# Fitting a nanobody to a mixed aromatic and charged site on an integrase

The site on this Pseudomonadota integrase posed a problem of mixed chemistry. Aromatic and aliphatic side chains on its helices lay among charged and polar groups, so a binder had to cover greasy surface while giving partners to the groups it took out of water. All structures and outcomes here came from computational modelling, and none was verified by measurement.

Target sequence, possibly a single domain: MNIEILLKRSVPGAKKTVEDHIARGQRIAEAIQKNFNISEPWQWQAKHLRWMLQGWANKFSLATQKDYWRTARVLASALDHWPDWEPYLRGQWSPHGVGGRPAKLARGRTDKSKD

Starting nanobody, 123 residues: QVQLVESGGGLVQAGGSLRLSCAASESLSSMKNMGWFRQAPGPEREFVATIILRSGSTYYRNSVKGRFTISRDNAKNTVYLQMNNMKPEDTAVYYCAAVARPDGNSVDPPLYWGQGTQVTVSS

Modelled complex:
Amino acid sequence: MNIEILLKRSVPGAKKTVEDHIARGQRIAEAIQKNFNISEPWQWQAKHLRWMLQGWANKFSLATQKDYWRTARVLASALDHWPDWEPYLRGQWSPHGVGGRPAKLARGRTDKSKD
Amino acid sequence: QVQLVESGGGLVQAGGSLRLSCAASESLSSMKNMGWFRQAPGPEREFVATIILRSGSTYYRNSVKGRFTISRDNAKNTVYLQMNNMKPEDTAVYYCAAVARPDGNSVDPPLYWGQGTQVTVSS
């Protein structure tokens, strides 16, 4: 499944904003493919996007990390994952801040072992 | 557990058409998305088409876009793949797949696969 096809229909906004999400989304997909050998966004799990934000994107500035979080949001929304994944994808790059407990975020806020 | 049953595979001449069906054992409202993958001899399964059930959005592998159409019938808990203008390169075992809504202690959706149905396109 092509990132451009996924995001062109699902991301509202100005043409430049959509193009920026497509470009970052392609880099995210390449990073996940290299690290997990998963080539299809359809197969992603929350842990792959968490790894992208906490690990792969950690080399960038905080402003850039926030941009990648926004792109992760639109990708997860397009695949109908965002409500389930959002608490797990929190961190220094997000408005809510604290890095969430994965799998148990409905109950996982009691475990702050991340960061 | 969700069970997925494919049907409608078979032999078709190049340029012909087939329609695949994937019947789910649960309501499509319990799924996030459903799709079709295929596997020719050798490599891993490749993506063909998917539908996001909440929005109705559809996505296709570039090589099938314009020839294949994914659709659904909520009343029958069934997703379809209409395959037109078929080519020998479309020969594969076609698998239905579903990503279900999580209902437990995990944020990750369960992934289910059908048994596969053979599609053969002769020249």

Numbering runs sequentially along each chain and follows no antibody scheme. At the start, the binder's Asn33, Phe37, Ala97, Val99 and Leu111 surrounded the target's Trp42. Binder Arg54 and Arg101 formed salt bridges with target Asp80, and binder Lys32 formed one with target Asp84. Each design was made from, and compared with, the best so far, called the incumbent.

## 1. R101T

R101T lowered the predicted affinity. The binder's Arg101, in CDR3, had formed a salt bridge with the target's Asp80, whereas the short, neutral threonine held no lasting contact. Binder Lys32 also lost its hydrogen bond to target His81. Binder Tyr59 gained packing on target Arg9, but this apparently did not make up for the missing charge pair.

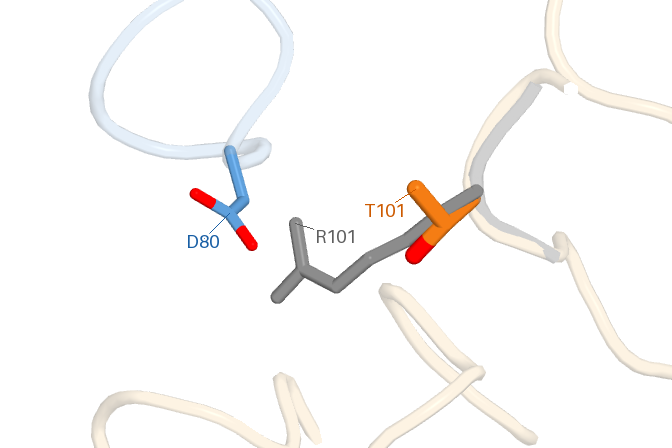
R101T near Asp80, with the old side chain in gray, the new one in orange and target residues in blue. In every panel, a dashed line is a polar contact in that particular model; the text follows the consensus of the predictions, so the two can differ.

## 2. R101Y

R101Y was a large predicted loss for binding. The variant could not be placed on the target with confidence, so no new contacts could be read. Tyrosine cannot replace arginine's charge opposite target Asp80, and its rigid ring may have been harder to accommodate than threonine.

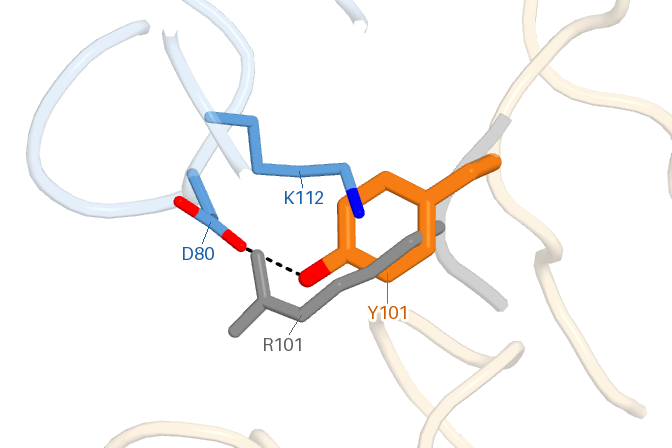
R101Y with the target's Asp80 and Lys112.

## 3. P102V

With P102V, predicted binding went down. The CDR3 proline had only grazed target Asp84, and valine found no stable partner. Further along the loop, binder Val107 traded its backbone hydrogen bond to target Trp85 for bonding and packing with target Ala46. Binder Asp108 lost its bond to Ala46, and binder Pro109 left target His81. Proline's ring restricts the backbone, so it probably helped to shape the loop.

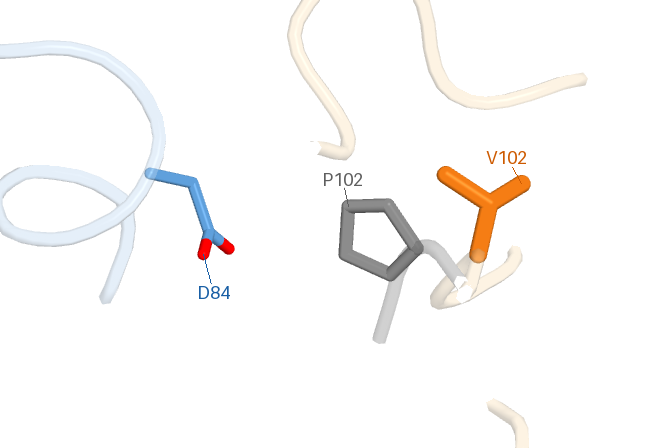
P102V beside the target's Asp84.

## 4. P109S

P109S raised the predicted affinity, and this design became the incumbent. The CDR3 proline had rested on target His81, while serine made a backbone hydrogen bond to target Gln45. Removing proline frees a backbone NH and loosens the chain, either of which could have allowed that bond.

The binder's Lys32 now leaned on His81 and its Val107 on target Ala46. In exchange, Lys32 lost its bond to the target's Asp80 backbone, and binder Asp108 let go of Gln45 and Ala46.

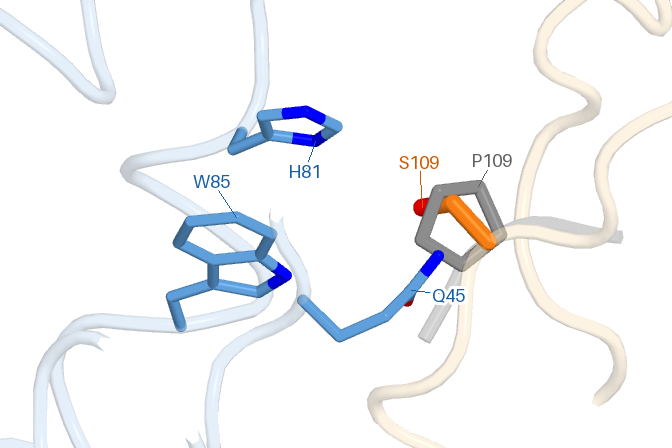
P109S among the target's Gln45, His81 and Trp85.

## 5. I52L

I52L was predicted to weaken binding greatly. In CDR2, isoleucine had lightly touched the target's Ala78, Leu79 and Asp80, and leucine settled against Leu79. Binder Phe47 gained contact with target Trp42, but binder Asn33 lost its hydrogen bond to that residue and binder Lys32 stopped packing on Asp80. Moving the side chain's branch point may have disturbed these neighbors, though the contacts did not explain so large a drop.

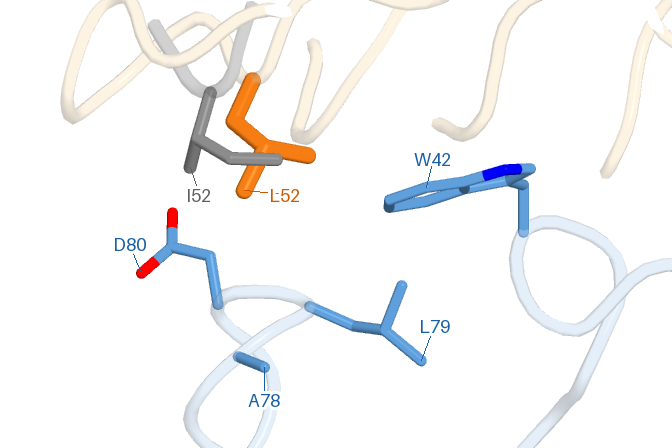
I52L with the target's Trp42, Ala78, Leu79 and Asp80.

## 6. R54N/V99Y

R54N/V99Y sent predicted binding sharply down. In CDR2, asparagine only brushed target Asp80, where Arg54 had packed and formed a salt bridge. In CDR3, Val99 had touched target Trp42. Tyrosine extended that packing to target Gln43 and His81 and hydrogen-bonded to the target backbone from Trp42 to Trp44, while binder Asn33 lost its bond to Trp42. The missing salt bridge was a plausible cause, but the two changes could not be separated.

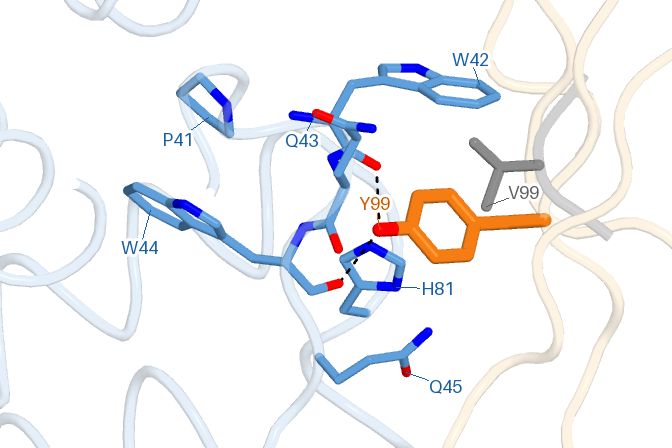
V99Y beside the target's Pro41 to Gln45 segment and His81.

## 7. A97E/L111R

A97E/L111R cut the predicted affinity substantially. The binder's Ala97 and Leu111, both in CDR3, had lain against target Trp42, with the leucine also covering Gln43. Glutamate kept no steady contact, and arginine only skimmed target Gln43 and Gln45. The binder shifted, and its Phe37 left Trp42 as its Asn33 lost the hydrogen bond there. Charged groups are costly to strip of water, which probably made this pair a poor match for an indole ring.

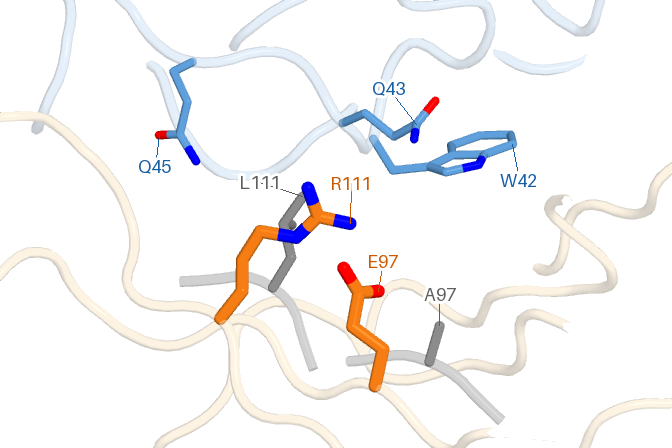
A97E/L111R near the target's Trp42, Gln43 and Gln45.

## 8. Y59W/L111F

Y59W/L111F was a heavy loss for modelled binding. In CDR2, Tyr59 had covered the target's helical Ile5 and Leu6, whereas tryptophan gave up Ile5 and reached Leu79. Phenylalanine at binder position 111 kept target Gln43 but lost Trp42. The binder moved, and its Phe47 and Thr50 came away from target Met1. The larger rings may have fitted poorly, though neither could be blamed alone.

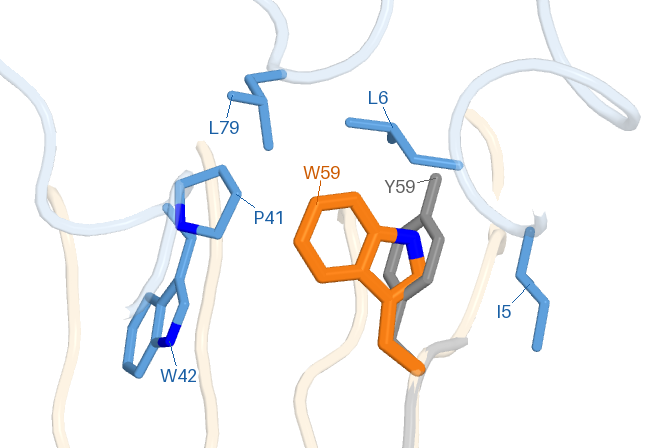
Y59W with the target's Ile5, Leu6, Trp42 and Leu79, the old binder overlaid on the new pose.

## 9. R54D

Predicted binding fell steeply with R54D. No reliable binding pose emerged. The change replaced the binder's salt bridge to target Asp80 with a carboxylate that would be expected to repel it. Together with design 6, this suggested that position 54 needed a positive charge.

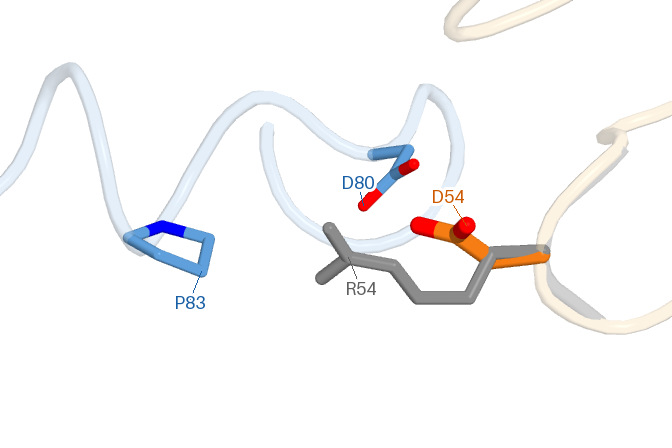
R54D near the target's Asp80 and Pro83, the variant overlaid on the earlier design's pose.

## 10. I52M/L111I

I52M/L111I left the predicted affinity about the same, and the incumbent stayed. Isoleucine at binder position 111 preserved the contacts with target Trp42 and Gln43. Methionine at 52 lay against target Leu79, as leucine had in design 5, so that contact alone was unlikely to have caused the earlier drop. Its flexible chain may have fitted more easily.

The binder gained hydrogen bonds from Lys32 to the target's Asp80 backbone and from Tyr59 to target Ser10. It lost the packing of Thr50 on target Met1 and of Arg54 on Asp80.

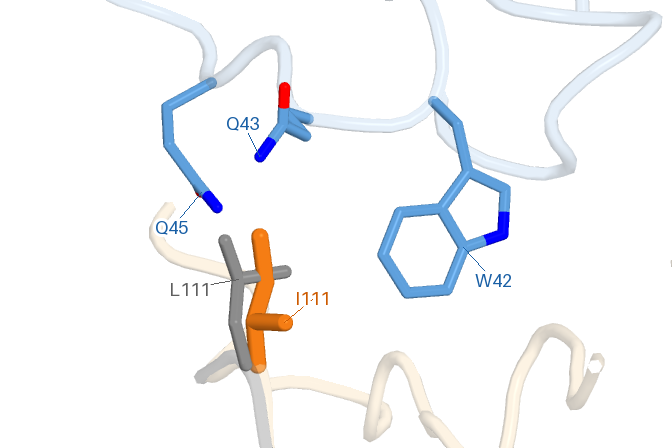
L111I against the target's Trp42, Gln43 and Gln45.

## 11. A97S/R101F

A97S/R101F was a major predicted setback for binding. Serine at binder position 97 lost alanine's contact with target Trp42 and only approached Gln43. Phenylalanine at 101 gave up the salt bridge to target Asp80 for a glancing touch on Asp84. In the shifted pose, binder Phe47 reached Trp42, but binder Phe37 left it and binder Asn33 lost its bond there. The result echoed R101Y, although the serine may have contributed.

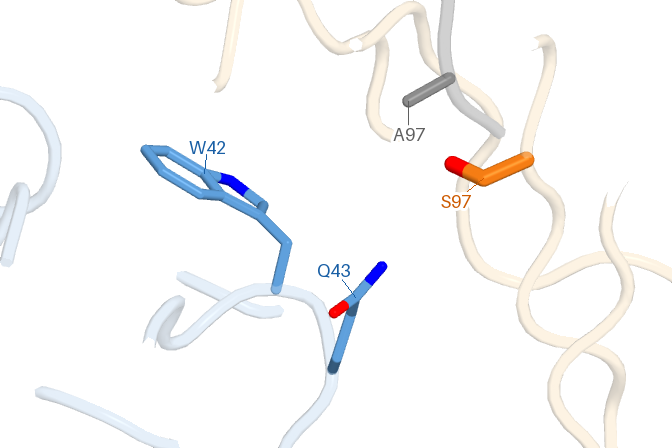
A97S beside the target's Trp42 and Gln43.

## 12. T50Q

With T50Q, predicted binding stayed roughly where it was, and the change was not kept. In CDR2, threonine had touched target Met1, and the longer glutamine reached Trp42 instead. Binder Leu111 lost its own contact with Trp42, and binder Lys65 came near the like charge of target Arg9. The gains and losses appeared to cancel.

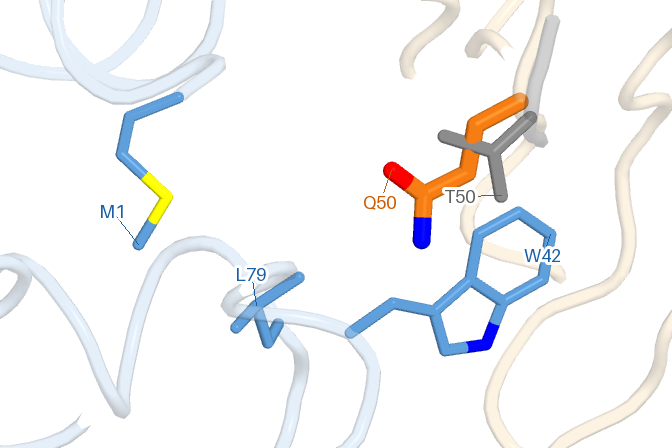
T50Q with the target's Met1, Trp42 and Leu79.

## 13. L111P

L111P reduced the computed affinity. Proline kept the binder's contact with target Trp42 but lost the one with Gln43. Binder Asp108 recovered its packing on target Gln45 and its bond to the Ala46 backbone, which seemingly did not compensate. Proline's shorter reach and constrained backbone probably suited this end of CDR3 less well than leucine.

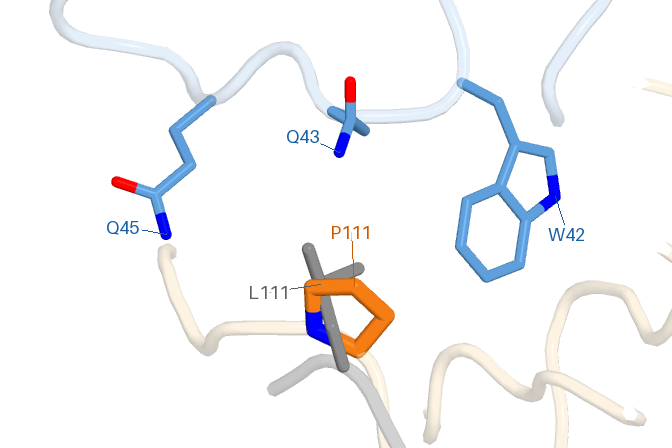
L111P near the target's Trp42, Gln43 and Gln45.

## 14. Y59K

Y59K was a severe loss for predicted binding. Lysine kept tyrosine's contact with target Leu6 and added hydrogen bonds to the target's Lys8 backbone and Ser10, but abandoned Ile5. Binder Asn33 also lost its bond to target Trp42. Both replacements tried for binder Tyr59 had left Ile5, which suggested that covering this nonpolar patch mattered more than adding hydrogen bonds.

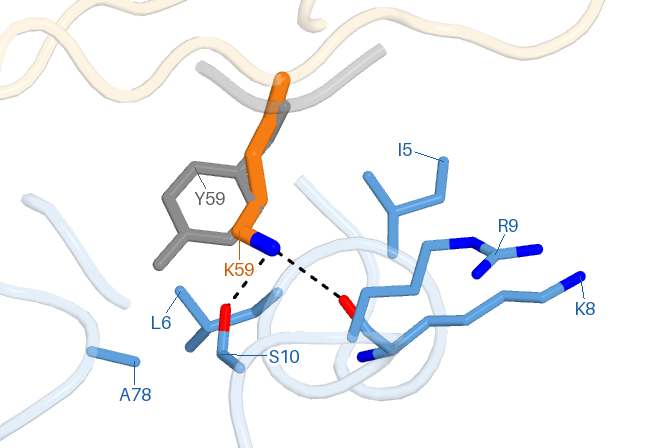
Y59K with the target's Ile5, Leu6, Lys8, Arg9 and Ser10.

## 15. V99L/S109T

Modelled binding held about level with V99L/S109T, so the incumbent remained. Leucine at binder position 99 touched target Trp42 as valine had. Threonine at 109 kept the backbone bond to target Gln45, added a further bond to it and packed on target His81. The pose moved, bringing binder Thr50 onto Trp42 and binder Ile52 onto target Asp80. Binder Asn33 again lost its bond to Trp42, so that loss did not always bring a penalty.

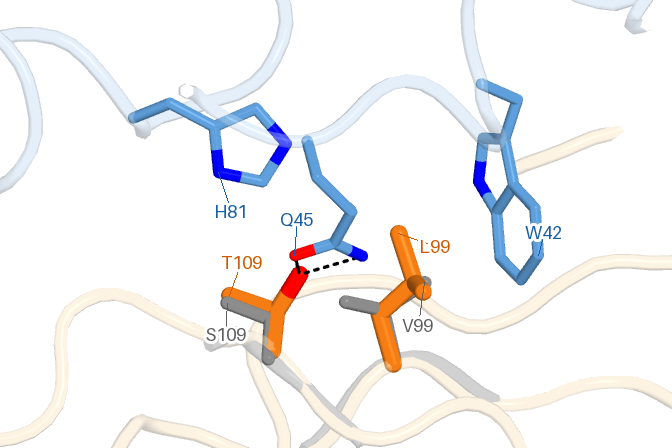
V99L/S109T with the target's Trp42, Gln45 and His81, the old binder overlaid on the new pose.

## 16. N33W

N33W increased the predicted affinity and joined P109S in a new incumbent. In CDR1, asparagine had both touched and hydrogen-bonded to target Trp42, while tryptophan simply packed against it. A broad aromatic face plausibly covered the target's indole better than a small amide.

The framework also resettled. Binder Phe47 left target Met1 for Ile5 and Trp42, and binder Glu44 bonded to target Ser39. Binder Phe37 released target Glu40, and binder Thr50 released Met1.

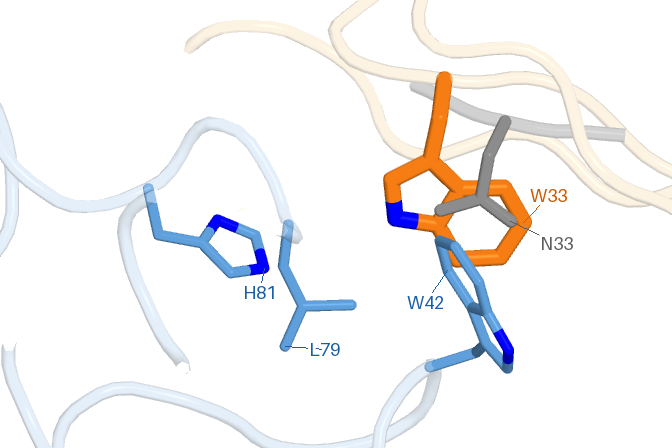
N33W among the target's Trp42, Leu79 and His81.

## 17. V99L/D103E

V99L/D103E was a predicted gain for binding, and both CDR3 changes passed into the incumbent. Their own contacts explained little. Valine at 99 had only grazed target Trp42 and His81, and leucine added a light touch on Gln45. Neither aspartate nor glutamate at 103 engaged the target steadily.

Elsewhere, binder Trp33 gained a hydrogen bond to the target's Trp42 backbone, binder Lys32 bonded to the Asp80 backbone, and binder Arg54 packed on Asp80. The benefit may have been indirect, and it could not be assigned to either change.

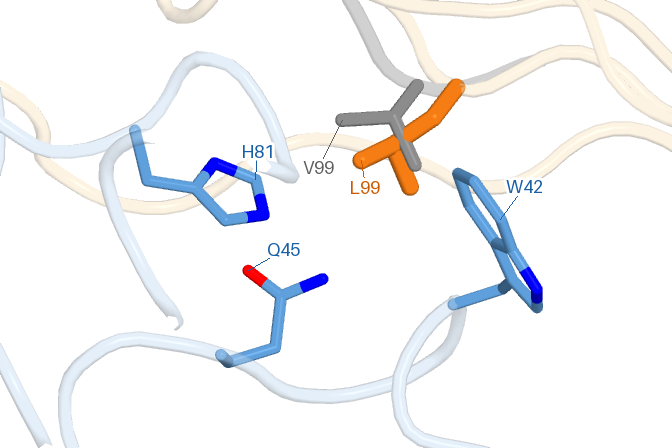
V99L near the target's Trp42, Gln45 and His81.

## 18. R101P/L111F

Predicted binding declined with R101P/L111F. Proline at binder position 101 lost the salt bridge to target Asp80, while phenylalanine at 111 retained leucine's contact with target Gln43. Binder Lys32 lost its bond to target His81, binder Trp33 its bond to the Trp42 backbone, and binder Ile52 its packing on Leu79. New framework contacts with target Glu40 apparently did not offset this. The result matched the other losses of Arg101, though phenylalanine may have shared responsibility.

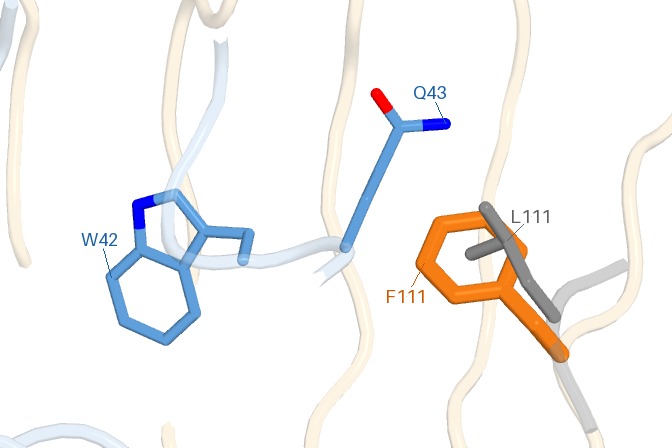
L111F beside the target's Trp42 and Gln43.

## The best design and what the target wanted

Design 17, carrying N33W/V99L/D103E/P109S, was the best overall. It had a confidently modelled interface and was predicted to bind far better than the starting nanobody.

Final sequence: QVQLVESGGGLVQAGGSLRLSCAASESLSSMKWMGWFRQAPGPEREFVATIILRSGSTYYRNSVKGRFTISRDNAKNTVYLQMNNMKPEDTAVYYCAALARPEGNSVDSPLYWGQGTQVTVSS

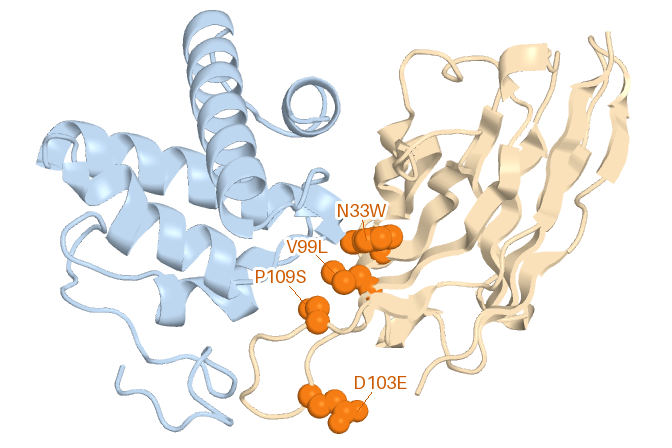
The final complex, with the target in pale blue, the binder in pale orange and side chains that differ from the start as orange spheres.

The predictions favored a largely nonpolar enclosure for the target's Trp42, built from binder Trp33 together with Phe37, Phe47, Thr50, Ile52 and Tyr59. They also favored long, positive side chains at the acidic patch: binder Arg54 and Arg101 against target Asp80, and binder Lys32 against Asp84, with hydrogen bonds to His81 and the Asp80 backbone. Every design that replaced either arginine was predicted to bind more weakly.

Around these anchors, the preferred binder kept tyrosine at 59 over target Ile5 and Leu6, and a branched aliphatic residue at 111 against target Gln43. Its CDR3 kept proline at 102 but used a small non-proline residue at 109, whose backbone bonded to target Gln45, while Val107 met the target's Ala46, Trp85 and Tyr88.

The predictions argued against an acid at binder position 54, leucine at 52, lysine at 59 and proline at 111. Polar or charged residues at 97 and arginine or phenylalanine at 111 also fared poorly, though only in paired changes. Extra hydrogen bonds did not rescue designs that gave up a salt bridge to Asp80 or uncovered Ile5.